Mutating a minibinder against an anaerobic ribonucleoside-triphosphate reductase-activating protein

Our target was the anaerobic ribonucleoside-triphosphate reductase-activating protein from Eubacteriales.

Target sequence: MNLQVAGFLEHSTVNGEGFRSVLFVSGCYHNCPDCHNKEMQSFSYGEQTSIQTIYESILKNKPLLDGVTFSGGEPFEQSGALAHLAQLIKKEGLSIWCYSGYTYEVLSKDANKMCLLEQVDVLVDGPFIKEKANSELKYRGSTNQHIYALNHGQIIKCLDEDF

Starting binder sequence: NRLNEIYRQELLDLLDEKLAEGIITEEQRQFNIDRWDKLIEERGVPAERAYDFLADFLENYPEKEQFARENR

A model of the two together, with the target as the first chain:
Amino acid sequence: MNLQVAGFLEHSTVNGEGFRSVLFVSGCYHNCPDCHNKEMQSFSYGEQTSIQTIYESILKNKPLLDGVTFSGGEPFEQSGALAHLAQLIKKEGLSIWCYSGYTYEVLSKDANKMCLLEQVDVLVDGPFIKEKANSELKYRGSTNQHIYALNHGQIIKCLDEDF
Amino acid sequence: NRLNEIYRQELLDLLDEKLAEGIITEEQRQFNIDRWDKLIEERGVPAERAYDFLADFLENYPEKEQFARENR
């Protein structure tokens, strides 16, 4: 099972709480005019990588990490592969943060995307909107985006004010 | 042990340098100290490995932070 991968950061403190590896996937249908990385919108950008290779790269740093963040283009366009990867990661005690240009409402009503959403511990939803940008926000770029703690795909708390 | 003490001091020196250069804040400095203590005391990570991980992060912090913000 493969993912189209745009990039991988072994460690970050700005893509979720704590020290996290960040997997940037390629491809999205959002076509946002102010997208920070338009290259990642292309589904042909980056390279095909097996979930096992990605998992092994994460596992080597397991005691150094708090979790893994899925970002890049649109993670929910590769839901099946990312859900399987997330299950492997969570068995090791690492948390899953996921960014999406979709809102929670859209994600929670899509059966194909729900398989990934069920594995996510924290969702940052919504597209970046330049007119609502605020550089003081932690873990999100614009005020329309929200940070949700999830349990099995259900919001248990909005974390916007916790950061 | 002596290796833990040596590498912890190397980390403190690096953090003080990055703070003085304005690359990190005091909050970020303390975050890394707390992370070190957790890695060593709670998770038993060998000191050299914990240092290499945190030092790599700190050496690339401005570029990695900008990239990470641009790709959120």

Every structure and binding outcome here was computed, and none has been checked by experiment.

Mutant 1. In terms of predicted binding, Arg35His with Glu70Asp was a large improvement over the starting design. In the binder's second helix, His35 stayed against target Phe19 and traded arginine's salt bridge with target Asp66 for a hydrogen bond to the backbone of target Leu64. In the fourth helix, Asp70 lost a backbone hydrogen bond to target His36. The histidine seemed the likelier source of the gain, but the mutations came together, and we carried both forward.

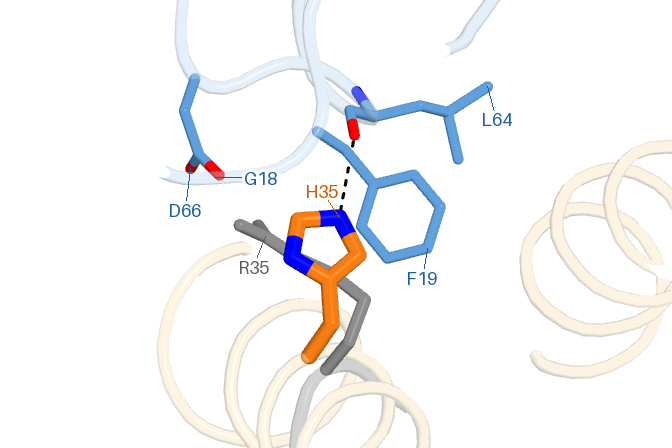
Arg35His beside target Phe19, Leu64 and Asp66, with the old side chain in gray, the new one in orange and the target's residues in blue. Only one of the repeated predictions is pictured each time, with dashes for its possible hydrogen bonds; only those that persist from model to model count as bonds in the text.

Mutant 2. With Arg72Leu introduced, predicted affinity held steady. At the binder's tip, arginine had hydrogen-bonded to the backbone of target Val14 and leaned on target Tyr99 and Tyr139. Leucine kept only Tyr99 and added target Asn15, while binder Asp70 gained a backbone hydrogen bond to target His36. These exchanges may have balanced out, and we kept the arginine.

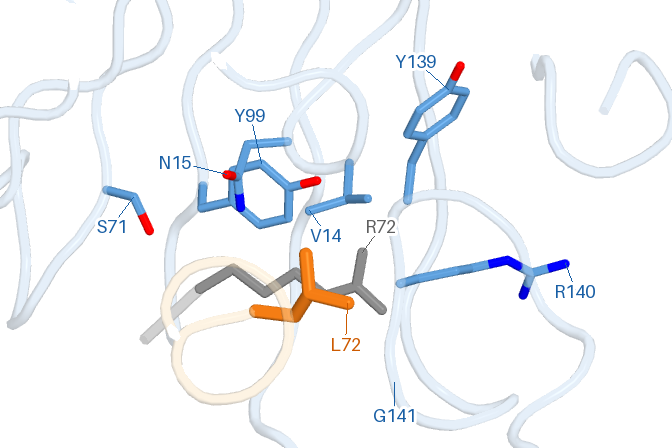
Arg72Leu with target Val14, Asn15, Tyr99 and Tyr139.

Mutant 3. For Arg49Phe, computed affinity was far lower than for the running best. In the binder's third helix, arginine had both rested against target Leu64 and hydrogen-bonded to the backbone of target Lys60. Phenylalanine kept the nonpolar contact, but its ring had no donor for that bond, which probably explained much of the loss.

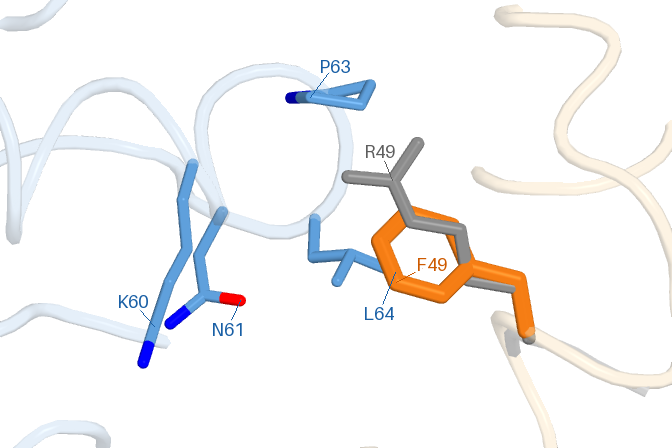
Arg49Phe with target Lys60, Pro63 and Leu64.

Mutant 4. Leu54Val with Asp70Glu left the binder less sticky toward the target, by prediction. In the third helix, the shorter valine no longer reached target Phe19, and binder Arg49 and Glu65 lost contacts too. Glu70 recovered its backbone hydrogen bond to target His36, but that did not rescue the pair, and we kept neither.

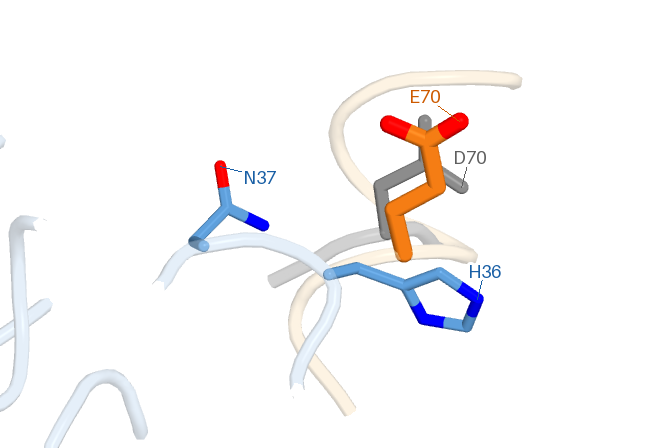
Asp70Glu with target His36 and Asn37.

Mutant 5. Arg69Ile was a step forward in modelled binding. Both side chains lay against target Val14 from the fourth helix, and a hydrophobic isoleucine plausibly suited that valine better than a flexible, charged arginine. Elsewhere, binder Phe53 and Asp56 gained contacts with target His11, and binder Lys64 with target Leu9. This mutant became the running best.

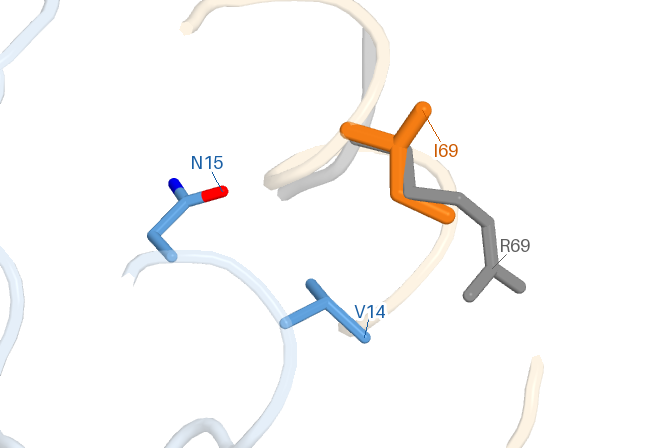
Arg69Ile with target Val14 and Asn15.

Mutant 6. Once His35Asn was introduced, the expected affinity fell. Asparagine still touched target Phe19 but missed the backbone of target Leu64, and binder Phe53 and Phe57 lost their backbone hydrogen bonds to target His11. Being polar was apparently not enough here: histidine seemed to have the reach and shape to meet Phe19 and bond to Leu64 at once.

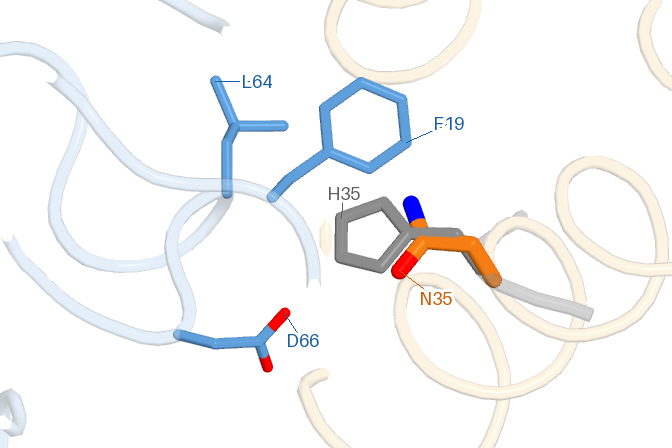
His35Asn with target Phe19, Leu64 and Asp66.

Mutant 7. The Phe53Met mutant had a far lower predicted affinity than the running best. From the third helix, the ring had nestled among target His11, Phe19, Leu64 and Leu65. Methionine touched only target Pro63 and Leu64, and neighboring binder residues lost contacts with target His11 as well. Since both side chains were hydrophobic, the broad, rigid shape of the ring was probably what mattered.

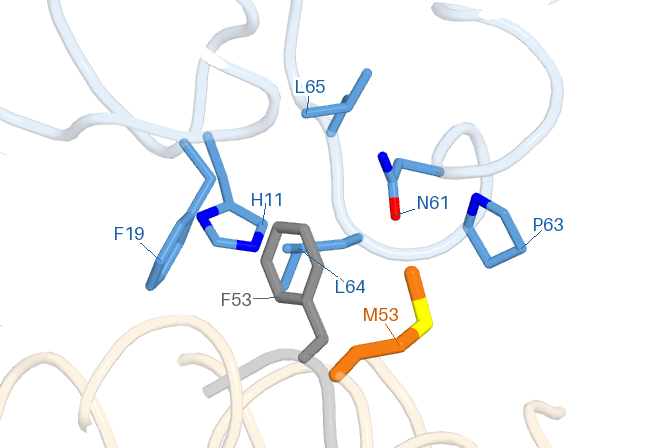
Phe53Met with target His11, Phe19, Pro63, Leu64 and Leu65.

Mutant 8. In the model, Arg43Phe with Asn71Leu rendered the binder much less sticky. Arg43, in the second helix, had bonded to the backbone of target Pro63 and Leu65 and formed a salt bridge with target Asp66, whereas phenylalanine only grazed Pro63. In the fourth helix, Leu71 stayed against target Phe24 and Met40 but lost hydrogen bonds to target Asn37, Ser71 and Gly72. Either loss of polar bonding could have been responsible.

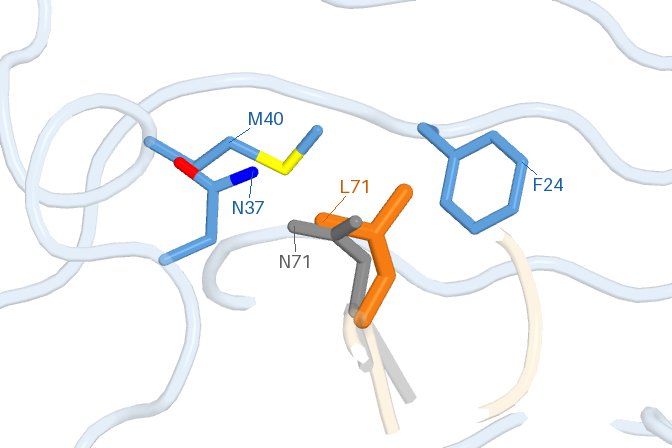
Asn71Leu with target Phe24, Asn37 and Met40.

Mutant 9. For predicted binding, Lys38Tyr with Leu54Ile was a long step backward. The uncharged tyrosine, in the second helix, gave up lysine's salt bridge with target Asp66. Isoleucine lost target Phe19, as valine had, suggesting that a side chain branched close to the backbone was poorly shaped to reach it. Binder His35 also lost its bond to target Leu64. We could not divide the cost between the mutations.

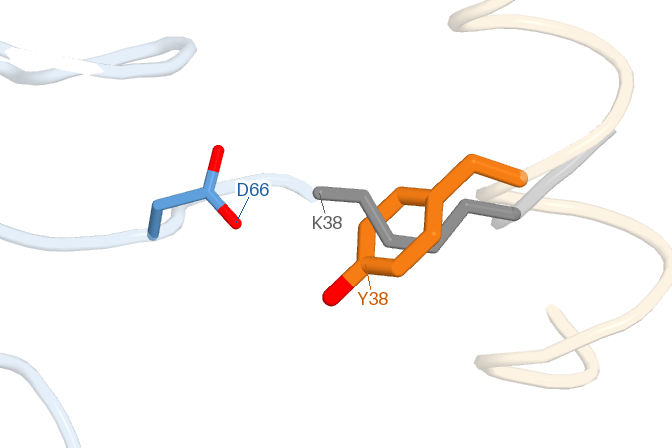
Lys38Tyr with target Asp66.

Mutant 10. With Phe31Lys, Trp36Phe and Pro62Lys introduced, computed affinity rose. In the second helix, Phe31 had covered target Thr13, Gly18 and Phe19, while lysine made only glancing contacts. Positions 36 and 62 had no lasting contact with the target before or after. Binder Gln28 gained a hydrogen bond to target Thr13, and binder Phe57 reached target Ser12, so the benefit may have been indirect. The mutated residues' own contacts did not explain it. All three entered the running best.

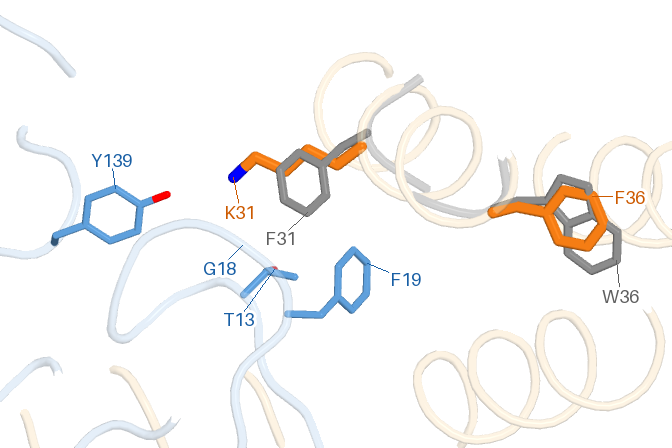
Phe31Lys and Trp36Phe with target Thr13, Gly18, Phe19 and Tyr139.

Mutant 11. The mutant combining Ala50Pro, Phe57Val and Glu65Val came out far lower in predicted affinity. It could not be placed reliably on the target, so we had only the old contacts to go on. Binder Phe57 had spanned target His11, Ser12, Thr13 and Phe19, binder Glu65 had met target Val14, and binder Ala50 had brushed target Leu64. Removing the ring or putting proline into the third helix could each have been disruptive.

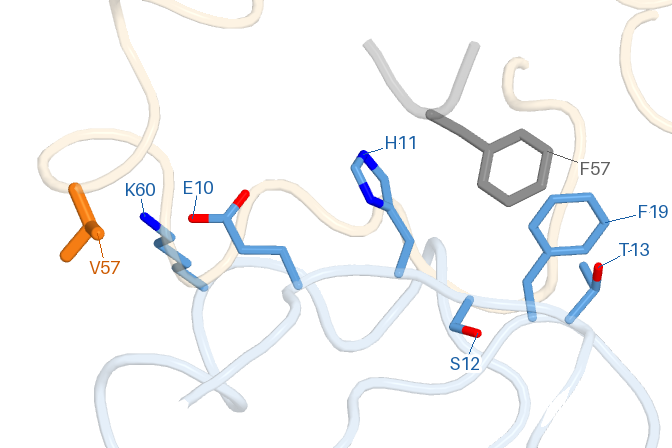
Phe57Val, laid onto the earlier design's pose, with target His11, Ser12, Thr13 and Phe19.

Mutant 12. Together, Lys31Met, Asp56Ser and Arg72Asp were predicted to make the binder much less sticky. Met31 settled against target Thr13. In the third helix, Ser56 relieved a like-charge encounter with target Glu10 but lost the hydrogen bond to target His11. Asp72 bonded to target Asn15, Ser71 and Tyr99, while giving up target Val14, Tyr139 and Arg140. Since leucine had been tolerated there, losing arginine was not an obvious explanation by itself.

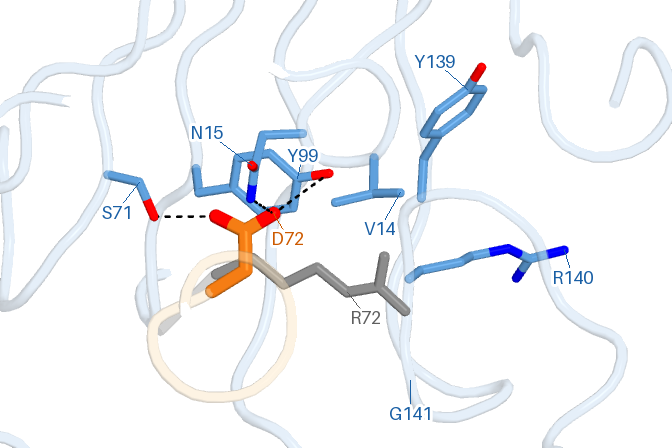
Arg72Asp with target Val14, Asn15, Ser71, Tyr99, Tyr139 and Arg140.

Mutant 13. In terms of modelled binding, Phe53Glu with Arg72Asn was a major setback. Glutamate kept only target Leu64 from the ring's contacts and brought a charge to a largely nonpolar patch. Asn72 made much the same hydrogen bonds as aspartate had. Given the methionine result, we suspected position 53, although this pair could not establish that.

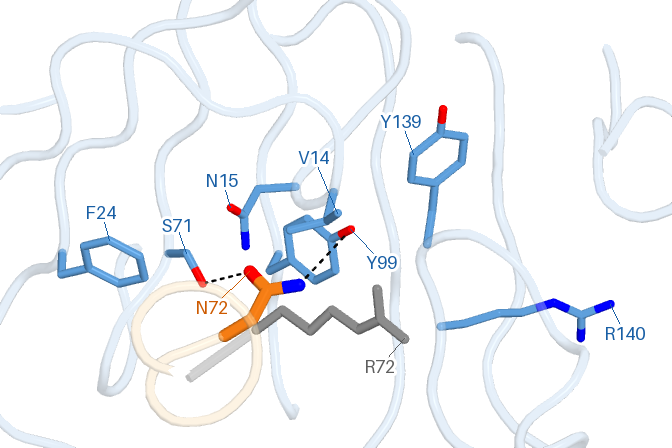
Arg72Asn with target Asn15, Ser71, Tyr99, Tyr139 and Arg140.

Mutant 14. When Glu27Lys and Phe67Ile went in, predicted affinity dropped. In the second helix, the charge reversal replaced a salt bridge with target Lys138 by two positive charges close together. In the fourth, Phe67 had sat against target Phe24 and Met40, while the smaller isoleucine only skimmed Phe24. Binder Arg72 also lost target Asn15 and Arg140. Both repulsion and poorer packing may have contributed.

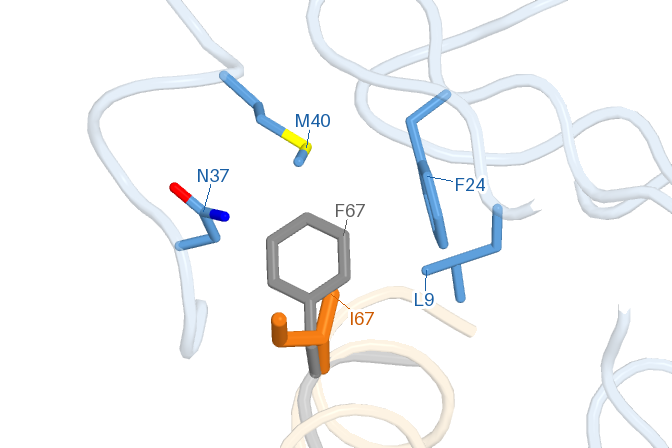
Phe67Ile with target Leu9, Phe24 and Met40.

Mutant 15. For Leu39Val, computed affinity was similar to that of the running best. Valine preserved the second helix's contact with target Leu64, while binder Arg43 and Val45 added contacts with target Pro63 and Leu64, respectively. A smaller hydrophobic side chain seemed sufficient here, but with no clear gain we kept leucine.

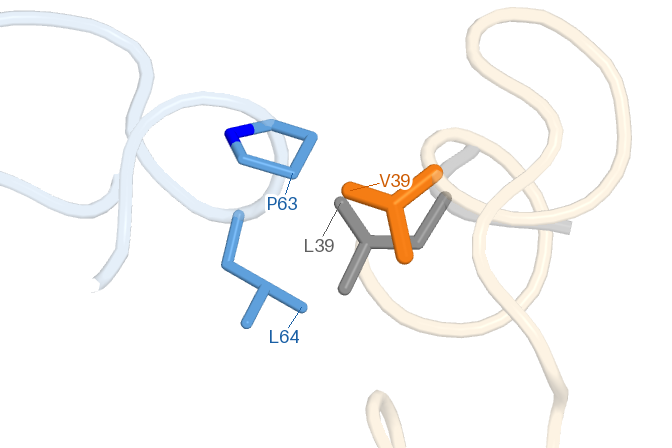
Leu39Val with target Pro63 and Leu64.

Mutant 16. Asn32Val with Phe57Thr rendered the modelled binder far less sticky. Position 32, in the second helix, hardly met target Phe19 in either form. Thr57 still touched Phe19 and hydrogen-bonded to target His11, but no longer covered target His11, Ser12 and Thr13. Binder Gln28 and Phe53 lost hydrogen bonds too. The missing ring was the likelier cause, though it was never tested alone.

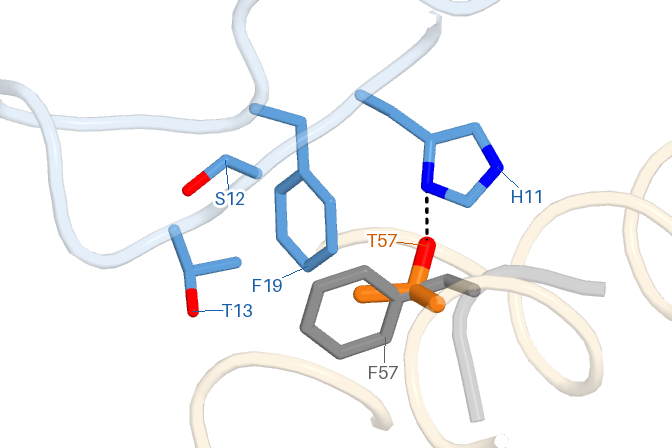
Phe57Thr with target His11, Ser12, Thr13 and Phe19.

Mutant 17. In predicted binding, the combination of Glu27Leu, Phe53Leu and Ala68Leu was a large step backward. No trustworthy arrangement of the complex emerged. The mutations removed the charge that had paired with target Lys138, took away the ring beside target Phe19, and added bulk where the fourth helix's backbone had bonded to target Asn15. Any of these might have upset the fit.

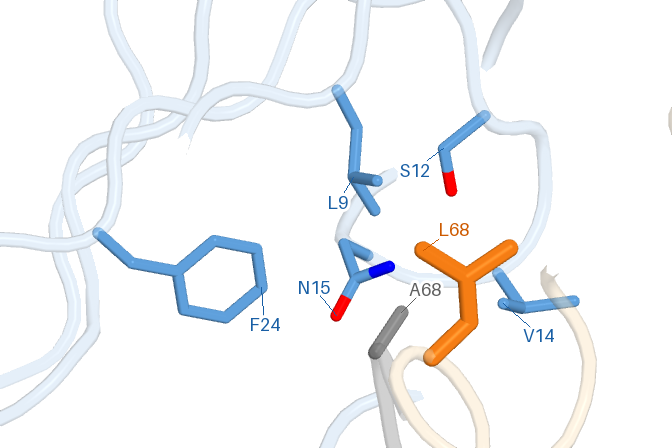
Ala68Leu with target Leu9, Ser12, Val14, Asn15 and Phe24.

The best design overall was mutant 10, which carried Arg35His, Glu70Asp, Arg69Ile, Phe31Lys, Trp36Phe and Pro62Lys. It was predicted to bind far better than the starting design, with a confidently modelled interface.

Final binder sequence: NRLNEIYRQELLDLLDEKLAEGIITEEQRQKNIDHFDKLIEERGVPAERAYDFLADFLENYKEKEQFAIDNR

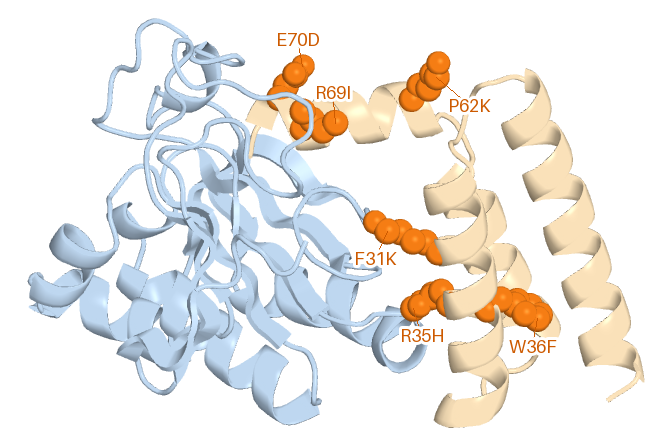
The whole final complex, with the target in pale blue, the binder in pale orange and the side chains that differ from the start as orange spheres.

So what did this target want? The predictions favored aromatic rings against target His11, Phe19 and their neighbors, most clearly at binder Phe53 and probably at Phe57, supported by Leu54. They favored hydrogen-bond donors aimed at the target's backbone, with binder Arg49 reaching target Lys60 and binder His35 reaching target Leu64. They also preferred hydrophobic isoleucine to arginine at binder position 69, against target Val14.

Less certainly, because the mutations came in groups, the predictions favored keeping binder Lys38 and Arg43 opposite target Asp66, binder Glu27 opposite target Lys138, and binder Asp56 at target His11. The same held for binder Phe67 and Asn71 against target Phe24 and Met40. There was room for valine at binder position 39 and leucine at 72.

The predictions argued against replacing the rings at binder positions 53 and 57, shortening or rebranching Leu54, swapping backbone-bonding arginines for phenylalanine, and placing a positive charge opposite target Lys138.